Changing a nanobody against an EthD domain-containing protein

The target is an EthD domain-containing protein: MPVVTTVMYPNEDDATFDLKYYTETHMALVDKHWKELGLIGWSISNGHPSGTKPLYSVACTLVWQSREHAEKAMAHESTQQVFGDVPNFSNKEPILLAGDVVKTSGLPEL

The starting nanobody, numbered sequentially along its chain: QVQLQESGGGLVQAGGSLRLSCAASGNTRYINQIGWYRQAPGKEREFVAAIINNGSTYYADSVKGRFTISRDNAKNTVYLQMNSLKPEDTAVYYCASNWGRYWGQGTQVTVSS

Predicted structure:
Amino acid sequence: MPVVTTVMYPNEDDATFDLKYYTETHMALVDKHWKELGLIGWSISNGHPSGTKPLYSVACTLVWQSREHAEKAMAHESTQQVFGDVPNFSNKEPILLAGDVVKTSGLPEL
Amino acid sequence: QVQLQESGGGLVQAGGSLRLSCAASGNTRYINQIGWYRQAPGKEREFVAAIINNGSTYYADSVKGRFTISRDNAKNTVYLQMNSLKPEDTAVYYCASNWGRYWGQGTQVTVSS
């Protein structure tokens, strides 16, 4: 059963984020290390104002083959390289939300 | 910034138990993961156990069934309960957060035969 990890970068007043590095360089590192560990795919979105400043500037949704795959990946030594790259694009630590897929509707296949 | 302080190391006989503590302070709301790593003399540092902020836990194969990682959010402290200790578990144990962004100073665990 697939599971999701959502990675969110805080949009505090002093936050900086290099979206080009993130999407081009960092996500290549993610693919390099995590695809072989059961990562199915990912998508990145940025926050759009809808009357108020969004709490998070950038979010990444990662989909894993199973809970076991995601758990093993988070314990794998290569994951230190992925999270160790964060200072190259963000001056804020991300916040992670991990959970099972409860329901899906109307999405194109990724 | 996050600061980590290990405690609870010491000398114990094989088959014994020990509980390590990792107290976190500073900007703790951004801690996504706390892990334990260990380094024996002449060996590379190796992963032992970790807990993610959603409560998920992970263990190296060599410690599964013997070690338990847990968290007390009110105290910002992570524990490593080590049971059925073996001489091979002798090492300096390090607490680290966010997959190695911040490290503690280490605490010695020595298991005598």

Every structure here, and every verdict on whether a change helps binding, is computed rather than measured.

Problem: The binder's Y30 rests against target P10, E93 and I95 and hydrogen-bonds to E12, while its N53 hydrogen-bonds to the backbone of target L96. Would Y30R/N53L be worth keeping?

Solution: Yes, predicted binding improves, and this variant becomes the parent sequence, the base for further changes. R30 only grazes target E93, L53 meets target I95, and binder Y37 and I52 gain contacts with target Q80 and L96, respectively. The new packing may outweigh the lost polar contacts, but neither change can be credited alone.

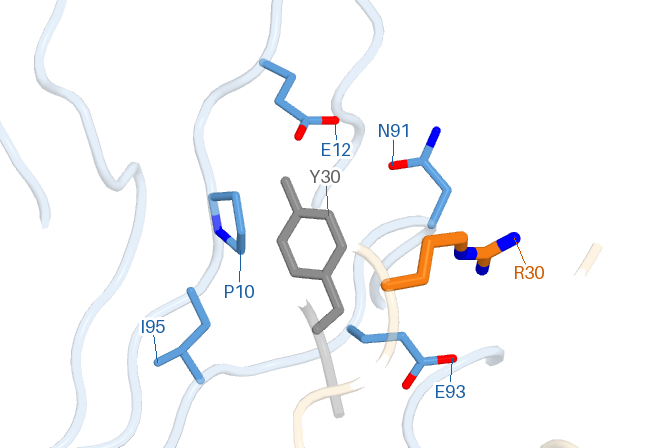
Y30R, with the old side chain gray, the new one orange, and target residues including P10, E12, E93 and I95 blue. The close-ups each come from a single predicted structure, whose polar contacts are dashed; the text counts only contacts that most of the models share.

Problem: Binder N54 touches target L97 and hydrogen-bonds to the A98 backbone, while binder Y58 lies against target E71 and M74. If the parent sequence acquires N54D/Y58D, which way does binding move?

Solution: Sharply downward, the prediction says, and no reliable pose emerges. Two added negative charges may be unwelcome near target E71 and these nonpolar side chains.

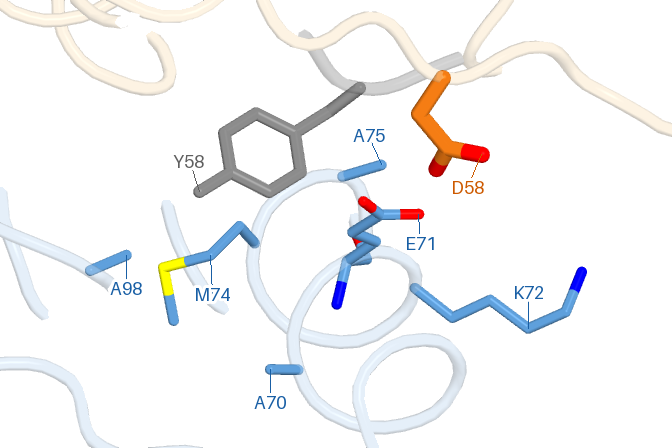
Y58D beside target E71, M74 and A75.

Problem: Binder I52, in CDR2, leans on target L96. Can the I52F variant out-bind the parent sequence?

Solution: No, it is predicted to fall far short, and it cannot be placed with confidence. Both side chains are hydrophobic, so the ring's size or shape is the likely trouble.

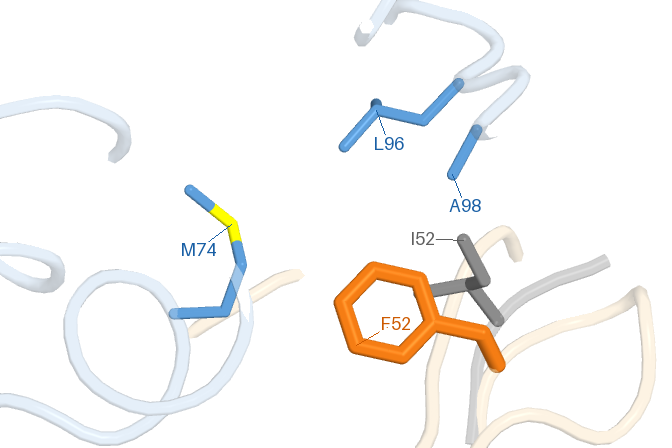
I52F near target M74, L96 and A98.

Problem: Binder Q33 has no steady contact with the target, while I52 sits against target L96. Would Q33E/I52F be a step backward?

Solution: Yes, computed binding is much worse, and the pose is uncertain. I52F already does this alone, so we learn only that Q33E does not rescue it.

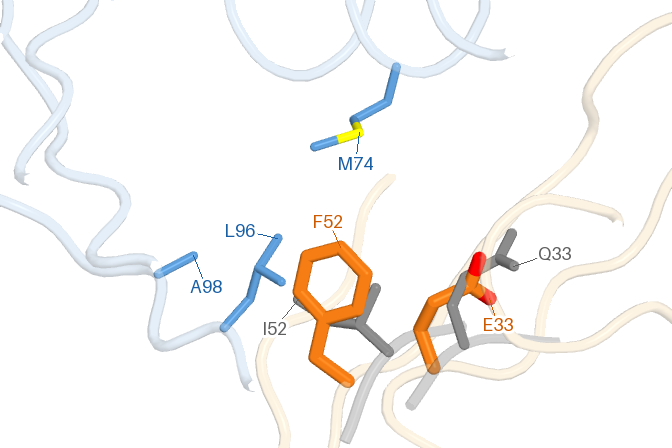
Q33E/I52F with target M74, L96 and A98.

Problem: Binder I52 contacts target L96, and binder Y59 just brushes target A75. Is I52P/Y59S worth adopting?

Solution: No, predicted binding declines. Neither new residue holds a steady contact, and binder N54 loses its hydrogen bond to target A98. Proline may reach less far than isoleucine or distort the loop, though Y59S could share the blame.

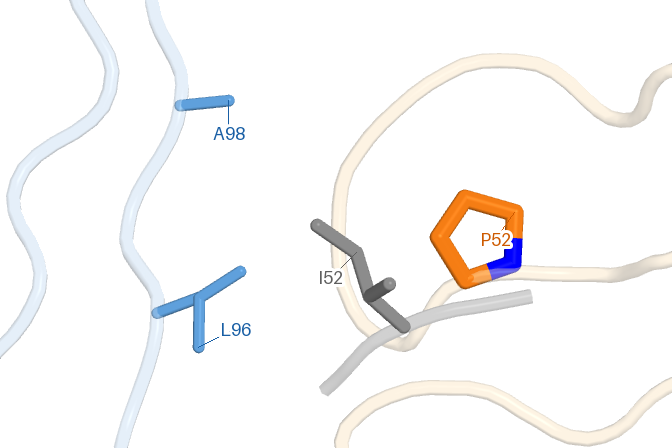
I52P beside target L96 and A98.

Problem: In CDR3, binder W99 nestles against target F83 and L96, and binder G100 skims target Q80. Where would W99D/G100P take binding?

Solution: Far downward, by the prediction, with no dependable pose. Aspartate is probably a poor substitute for a large aromatic ring on this greasy patch, and proline may also restrict the loop.

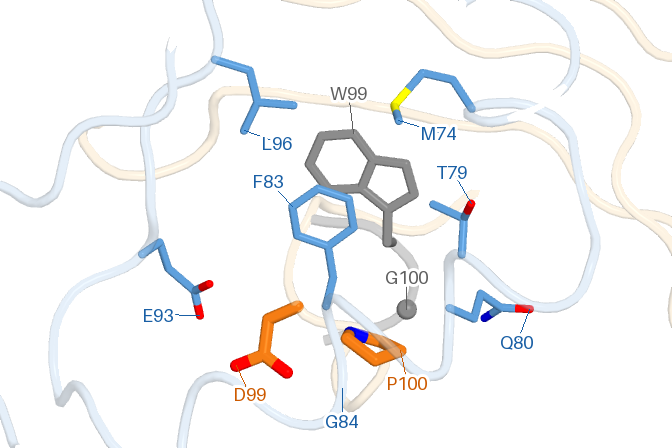
W99D/G100P laid onto the parent's pose, with target M74, Q80, F83 and L96.

Problem: Binder Y58 lies along a target helix at E71 and M74. Can the Y58W variant beat the parent sequence?

Solution: No, its modelled binding falls short. W58 touches the same two residues, so the contacts do not explain the decline.

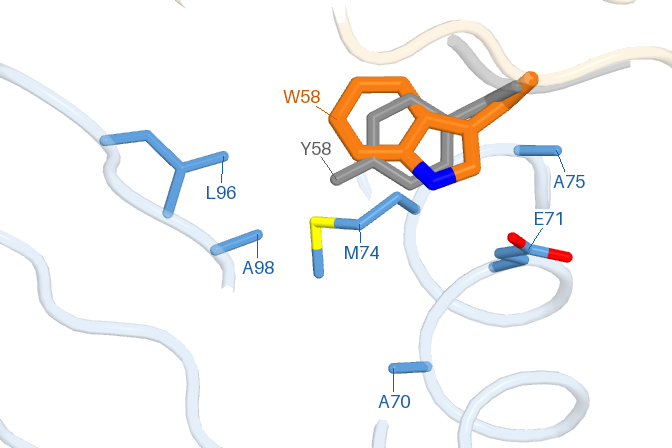
Y58W against target E71, M74 and A75.

Problem: Y58W/Y59N alters both the binder's contact with target E71 and M74 and its light touch on target A75. Would that be a step backward?

Solution: No, the prediction is more like standing still, and the parent sequence stays. The binder takes a different pose, with W58 on target A75, H76 and E77 and no steady partner for N59. Because the pose differs, the tie says little about how tryptophan suits the original site.

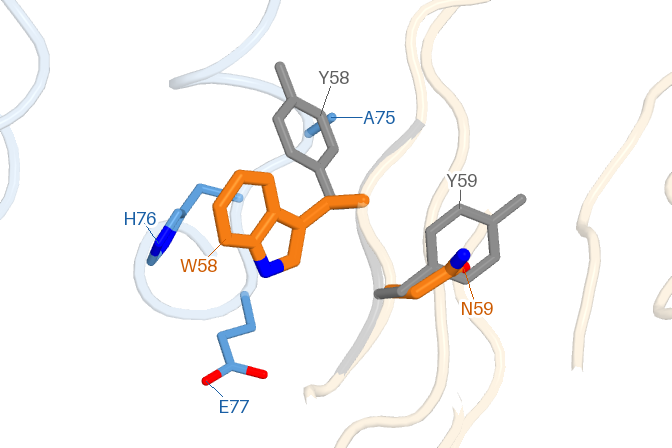
Y58W/Y59N near target A75, H76 and E77, with the old binder laid onto the new pose.

Problem: Binder S56 only just reaches target A98. If S56V were adopted, would it be worth keeping?

Solution: Yes, computed binding improves, and S56V joins the parent sequence. V56 settles against target A98, and binder I52 adds a contact with target L97. Valine's methyl groups probably suit the small, nonpolar alanine better than serine's hydroxyl does.

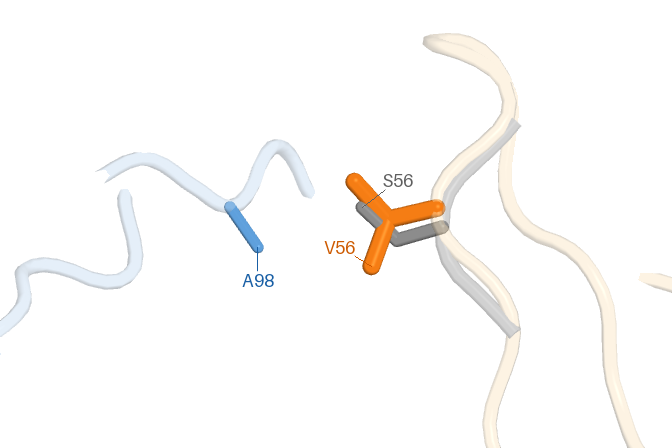
S56V next to target A98.

Problem: Binder L53 touches target I95. Binder R101 hydrogen-bonds to the target's F83 backbone, lies against P87 and E93, and forms a salt bridge with E93. Which way would binding move with L53V/R101L?

Solution: A steep fall is predicted, with no trustworthy pose. Leucine can make neither of arginine's polar contacts, which is a plausible cause, although L53V may contribute.

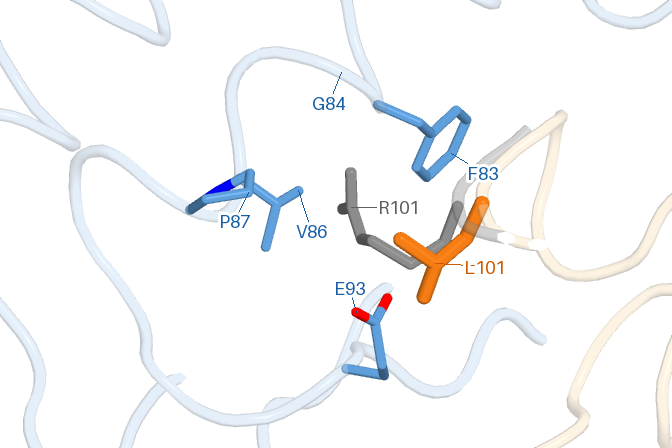
R101L among target F83, P87 and E93.

Problem: In the current parent sequence, R30 forms a salt bridge with target E12 but sits near the positive target K92, and R101 engages target F83, P87 and E93. Can R30H/R101D out-bind it?

Solution: No, it is expected to fall far short, and its placement is unclear. Aspartate would likely repel target E93, while a mostly neutral histidine would pair less well with target E12.

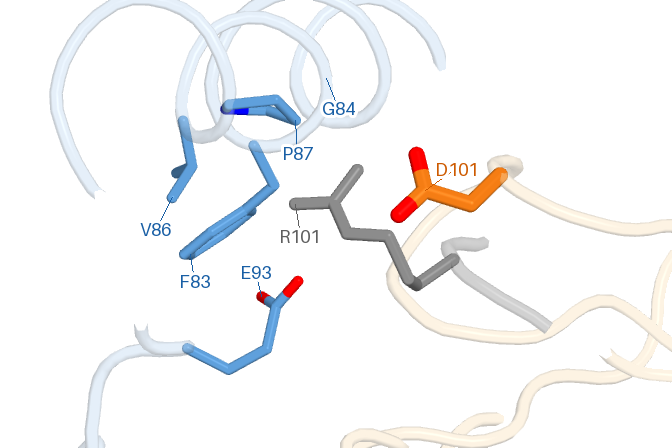
R101D with target F83, P87 and E93.

Problem: Binder L53 rests on target I95, while binder Y102 has no steady target partner. Would L53N/Y102N set the binder back?

Solution: No, it is a large predicted step forward, and both changes enter the parent sequence. The restored N53 touches target I95 and L96 and hydrogen-bonds to the L96 backbone, and binder Y59 gains a backbone hydrogen bond to target E71. An amide seems well suited to this target strand. N102 makes no steady contact, but an indirect contribution remains possible.

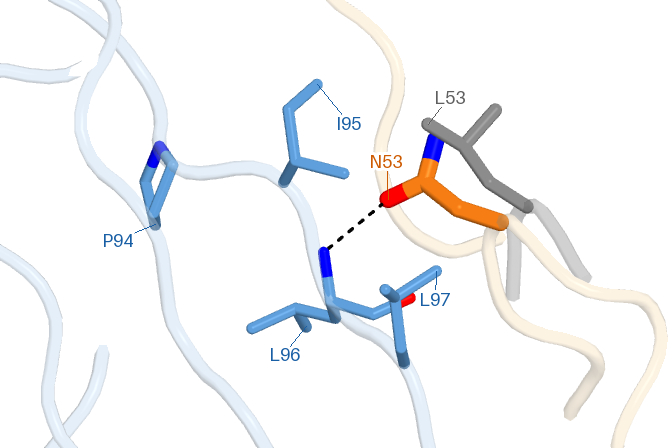
L53N along target P94, I95, L96 and L97.

Problem: Binder N32 hydrogen-bonds to the target's P94 backbone and touches L96, while binder R101 holds target F83, P87 and E93. Would N32R/R101F be worth keeping?

Solution: No, predicted binding drops heavily, and the pose shifts. R32 still touches target L96, and F101 lies across target V86, P87, K92 and E93. That packing apparently cannot repay the loss of both backbone hydrogen bonds and the E93 salt bridge.

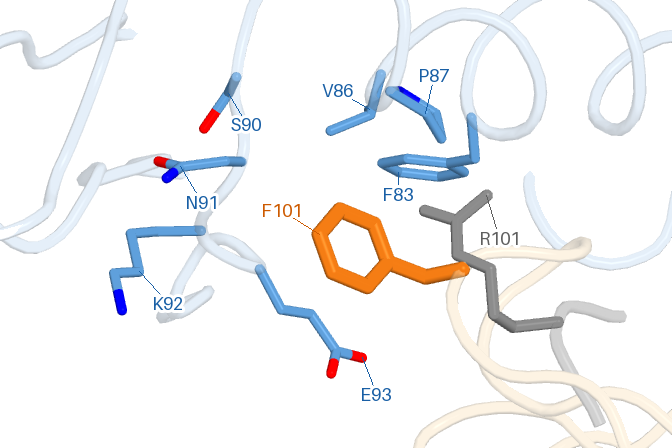
R101F near target V86, P87, K92 and E93.

Problem: Binder Y58 covers target E71 and M74, and binder W99 now contacts target M74, T79, F83 and L96. If the parent sequence acquires Y58K/W99K, where does binding go?

Solution: A long way down in the prediction, with no convincing pose. Flexible, charged lysines probably cannot replace two broad rings on this largely nonpolar surface.

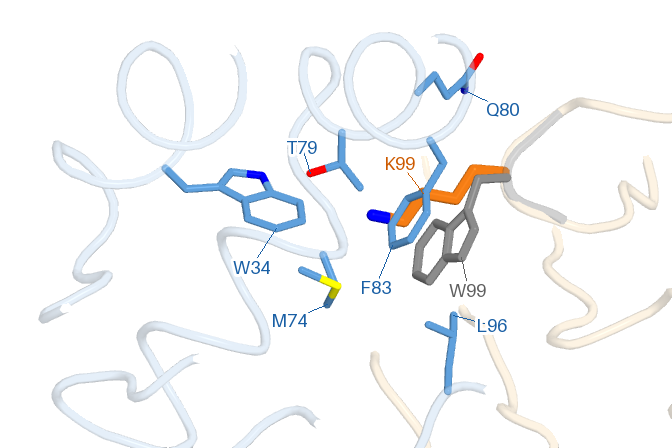
W99K laid onto the parent's pose, with target M74, T79, F83 and L96.

Problem: R101T changes only the binder arginine that links target F83, P87 and E93. Can this variant out-bind the parent sequence?

Solution: No, its computed binding is far weaker, and the pose is unresolved. This isolates the importance of position 101. Threonine has no charge to offer target E93 and is probably too short to reach the F83 backbone.

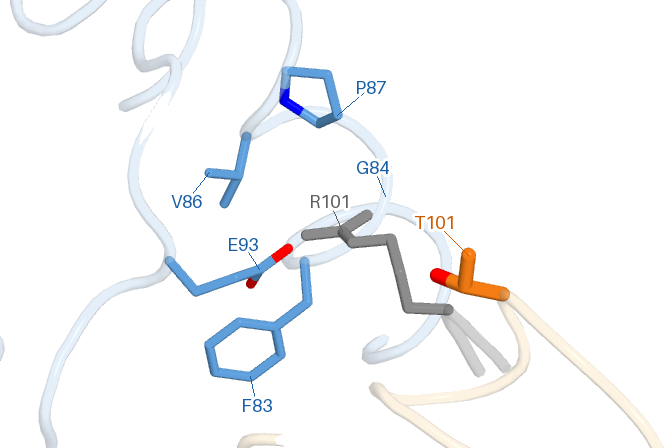
R101T beside target F83, P87 and E93.

Problem: Binder N53 lies against target I95 and L96 and hydrogen-bonds to the L96 backbone. Would N53L be a step backward?

Solution: Yes, modelled binding worsens. L53 loses the hydrogen bond and scarcely reaches target I95, and binder Y59 loses its bond to target E71. Asparagine's ability to pair with backbone probably matters here, which suggests that the first variant improved despite its leucine.

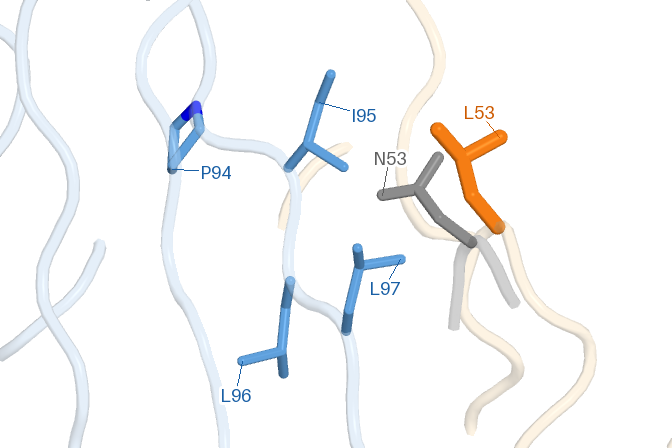
N53L next to target I95 and L96.

Problem: The backbone of binder Y59 hydrogen-bonds to target E71, and binder R101 spans target F83, P87 and E93. Is Y59V/R101K worth adopting?

Solution: No, predicted binding declines greatly. K101 keeps the salt bridge with target E93 but loses F83 and P87, V59 has no steady contact, and binder N98 loses its hydrogen bond to E93. Charge alone may be insufficient at 101, though Y59V clouds that conclusion.

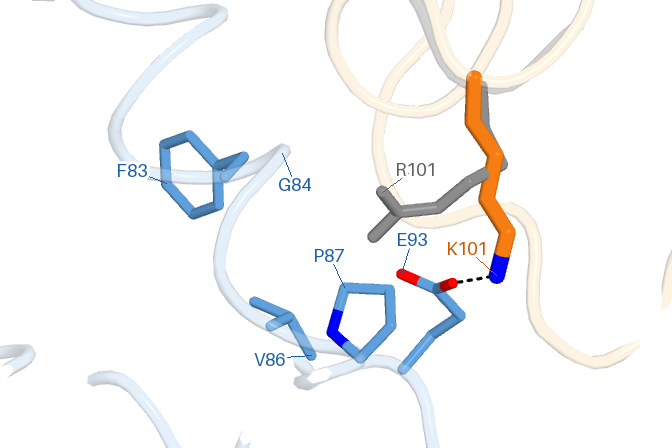
R101K among target F83, P87 and E93.

Problem: Binder N54 touches target L97 and hydrogen-bonds to the A98 backbone. Which direction would binding take with N54G?

Solution: Downward, according to the prediction. G54 has no steady contact, and binder I52 slips off target L97 and A98. Removing the side chain probably costs both a direct hold on the strand and some of the loop's order.

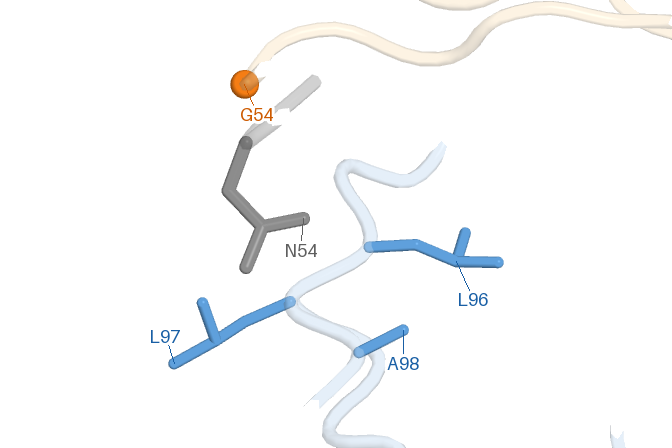
N54G along target L96, L97 and A98.

Problem: Binder T57 grazes target E71, the residue that hydrogen-bonds with the binder's Y59 backbone. Can T57I/Y59Q outdo the parent sequence?

Solution: No, it is predicted to fall far behind. I57 has no steady partner, Q59 merely brushes target A75, the E71 hydrogen bond disappears, and binder I52 loses target L97 and A98. Since that bond uses the binder's backbone, the changes may act by altering how CDR2 sits.

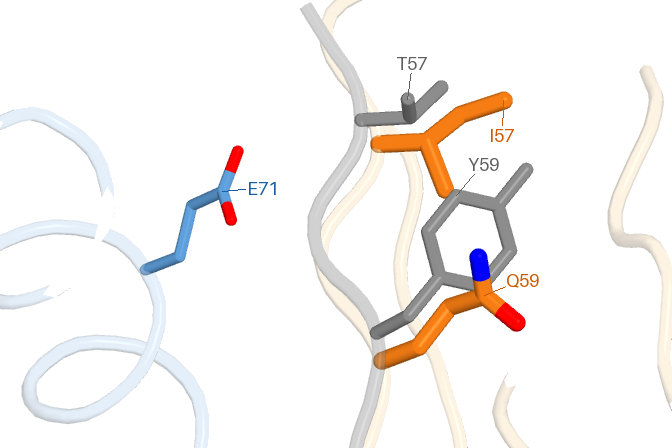
T57I/Y59Q near target E71.

The best design overall comes from the L53N/Y102N variant. It differs from the start by Y30R/S56V/Y102N, has a confidently modelled interface, and is predicted to bind far better.

Its sequence: QVQLQESGGGLVQAGGSLRLSCAASGNTRRINQIGWYRQAPGKEREFVAAIINNGVTYYADSVKGRFTISRDNAKNTVYLQMNSLKPEDTAVYYCASNWGRNWGQGTQVTVSS

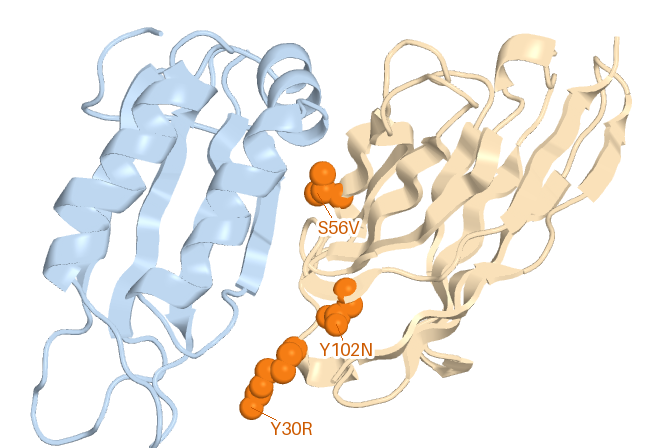
The whole final complex, with the target pale blue, the binder pale orange and the side chains that differ from the start as orange spheres.

The predictions favor a binder that meets the target stretch from P94 to A98 with both hydrogen bonds and compact nonpolar side chains. Binder N32, N53 and N54 bond to its backbone, while I52 and V56 supply packing. Against the target's helices, they favor aromatic rings: binder Y58 on target E71 and M74, and binder W99 on target M74, T79 and F83, reaching across to L96. Binder Y59 is best left in place, with its backbone bond to target E71.

They also favor arginine at binder position 101, where one side chain joins the target's F83 backbone, P87 and the charge of E93. Every variant that replaces it is predicted to bind far worse. Binder R30, D61 and K64 add salt bridges to target E12, K72 and E71, respectively, though none is tested alone. The clearest things to avoid in the binder are phenylalanine at 52, leucine at 53, glycine at 54, tryptophan alone at 58 and threonine at 101. Paired changes also argue against putting charged residues in place of Y58 and W99.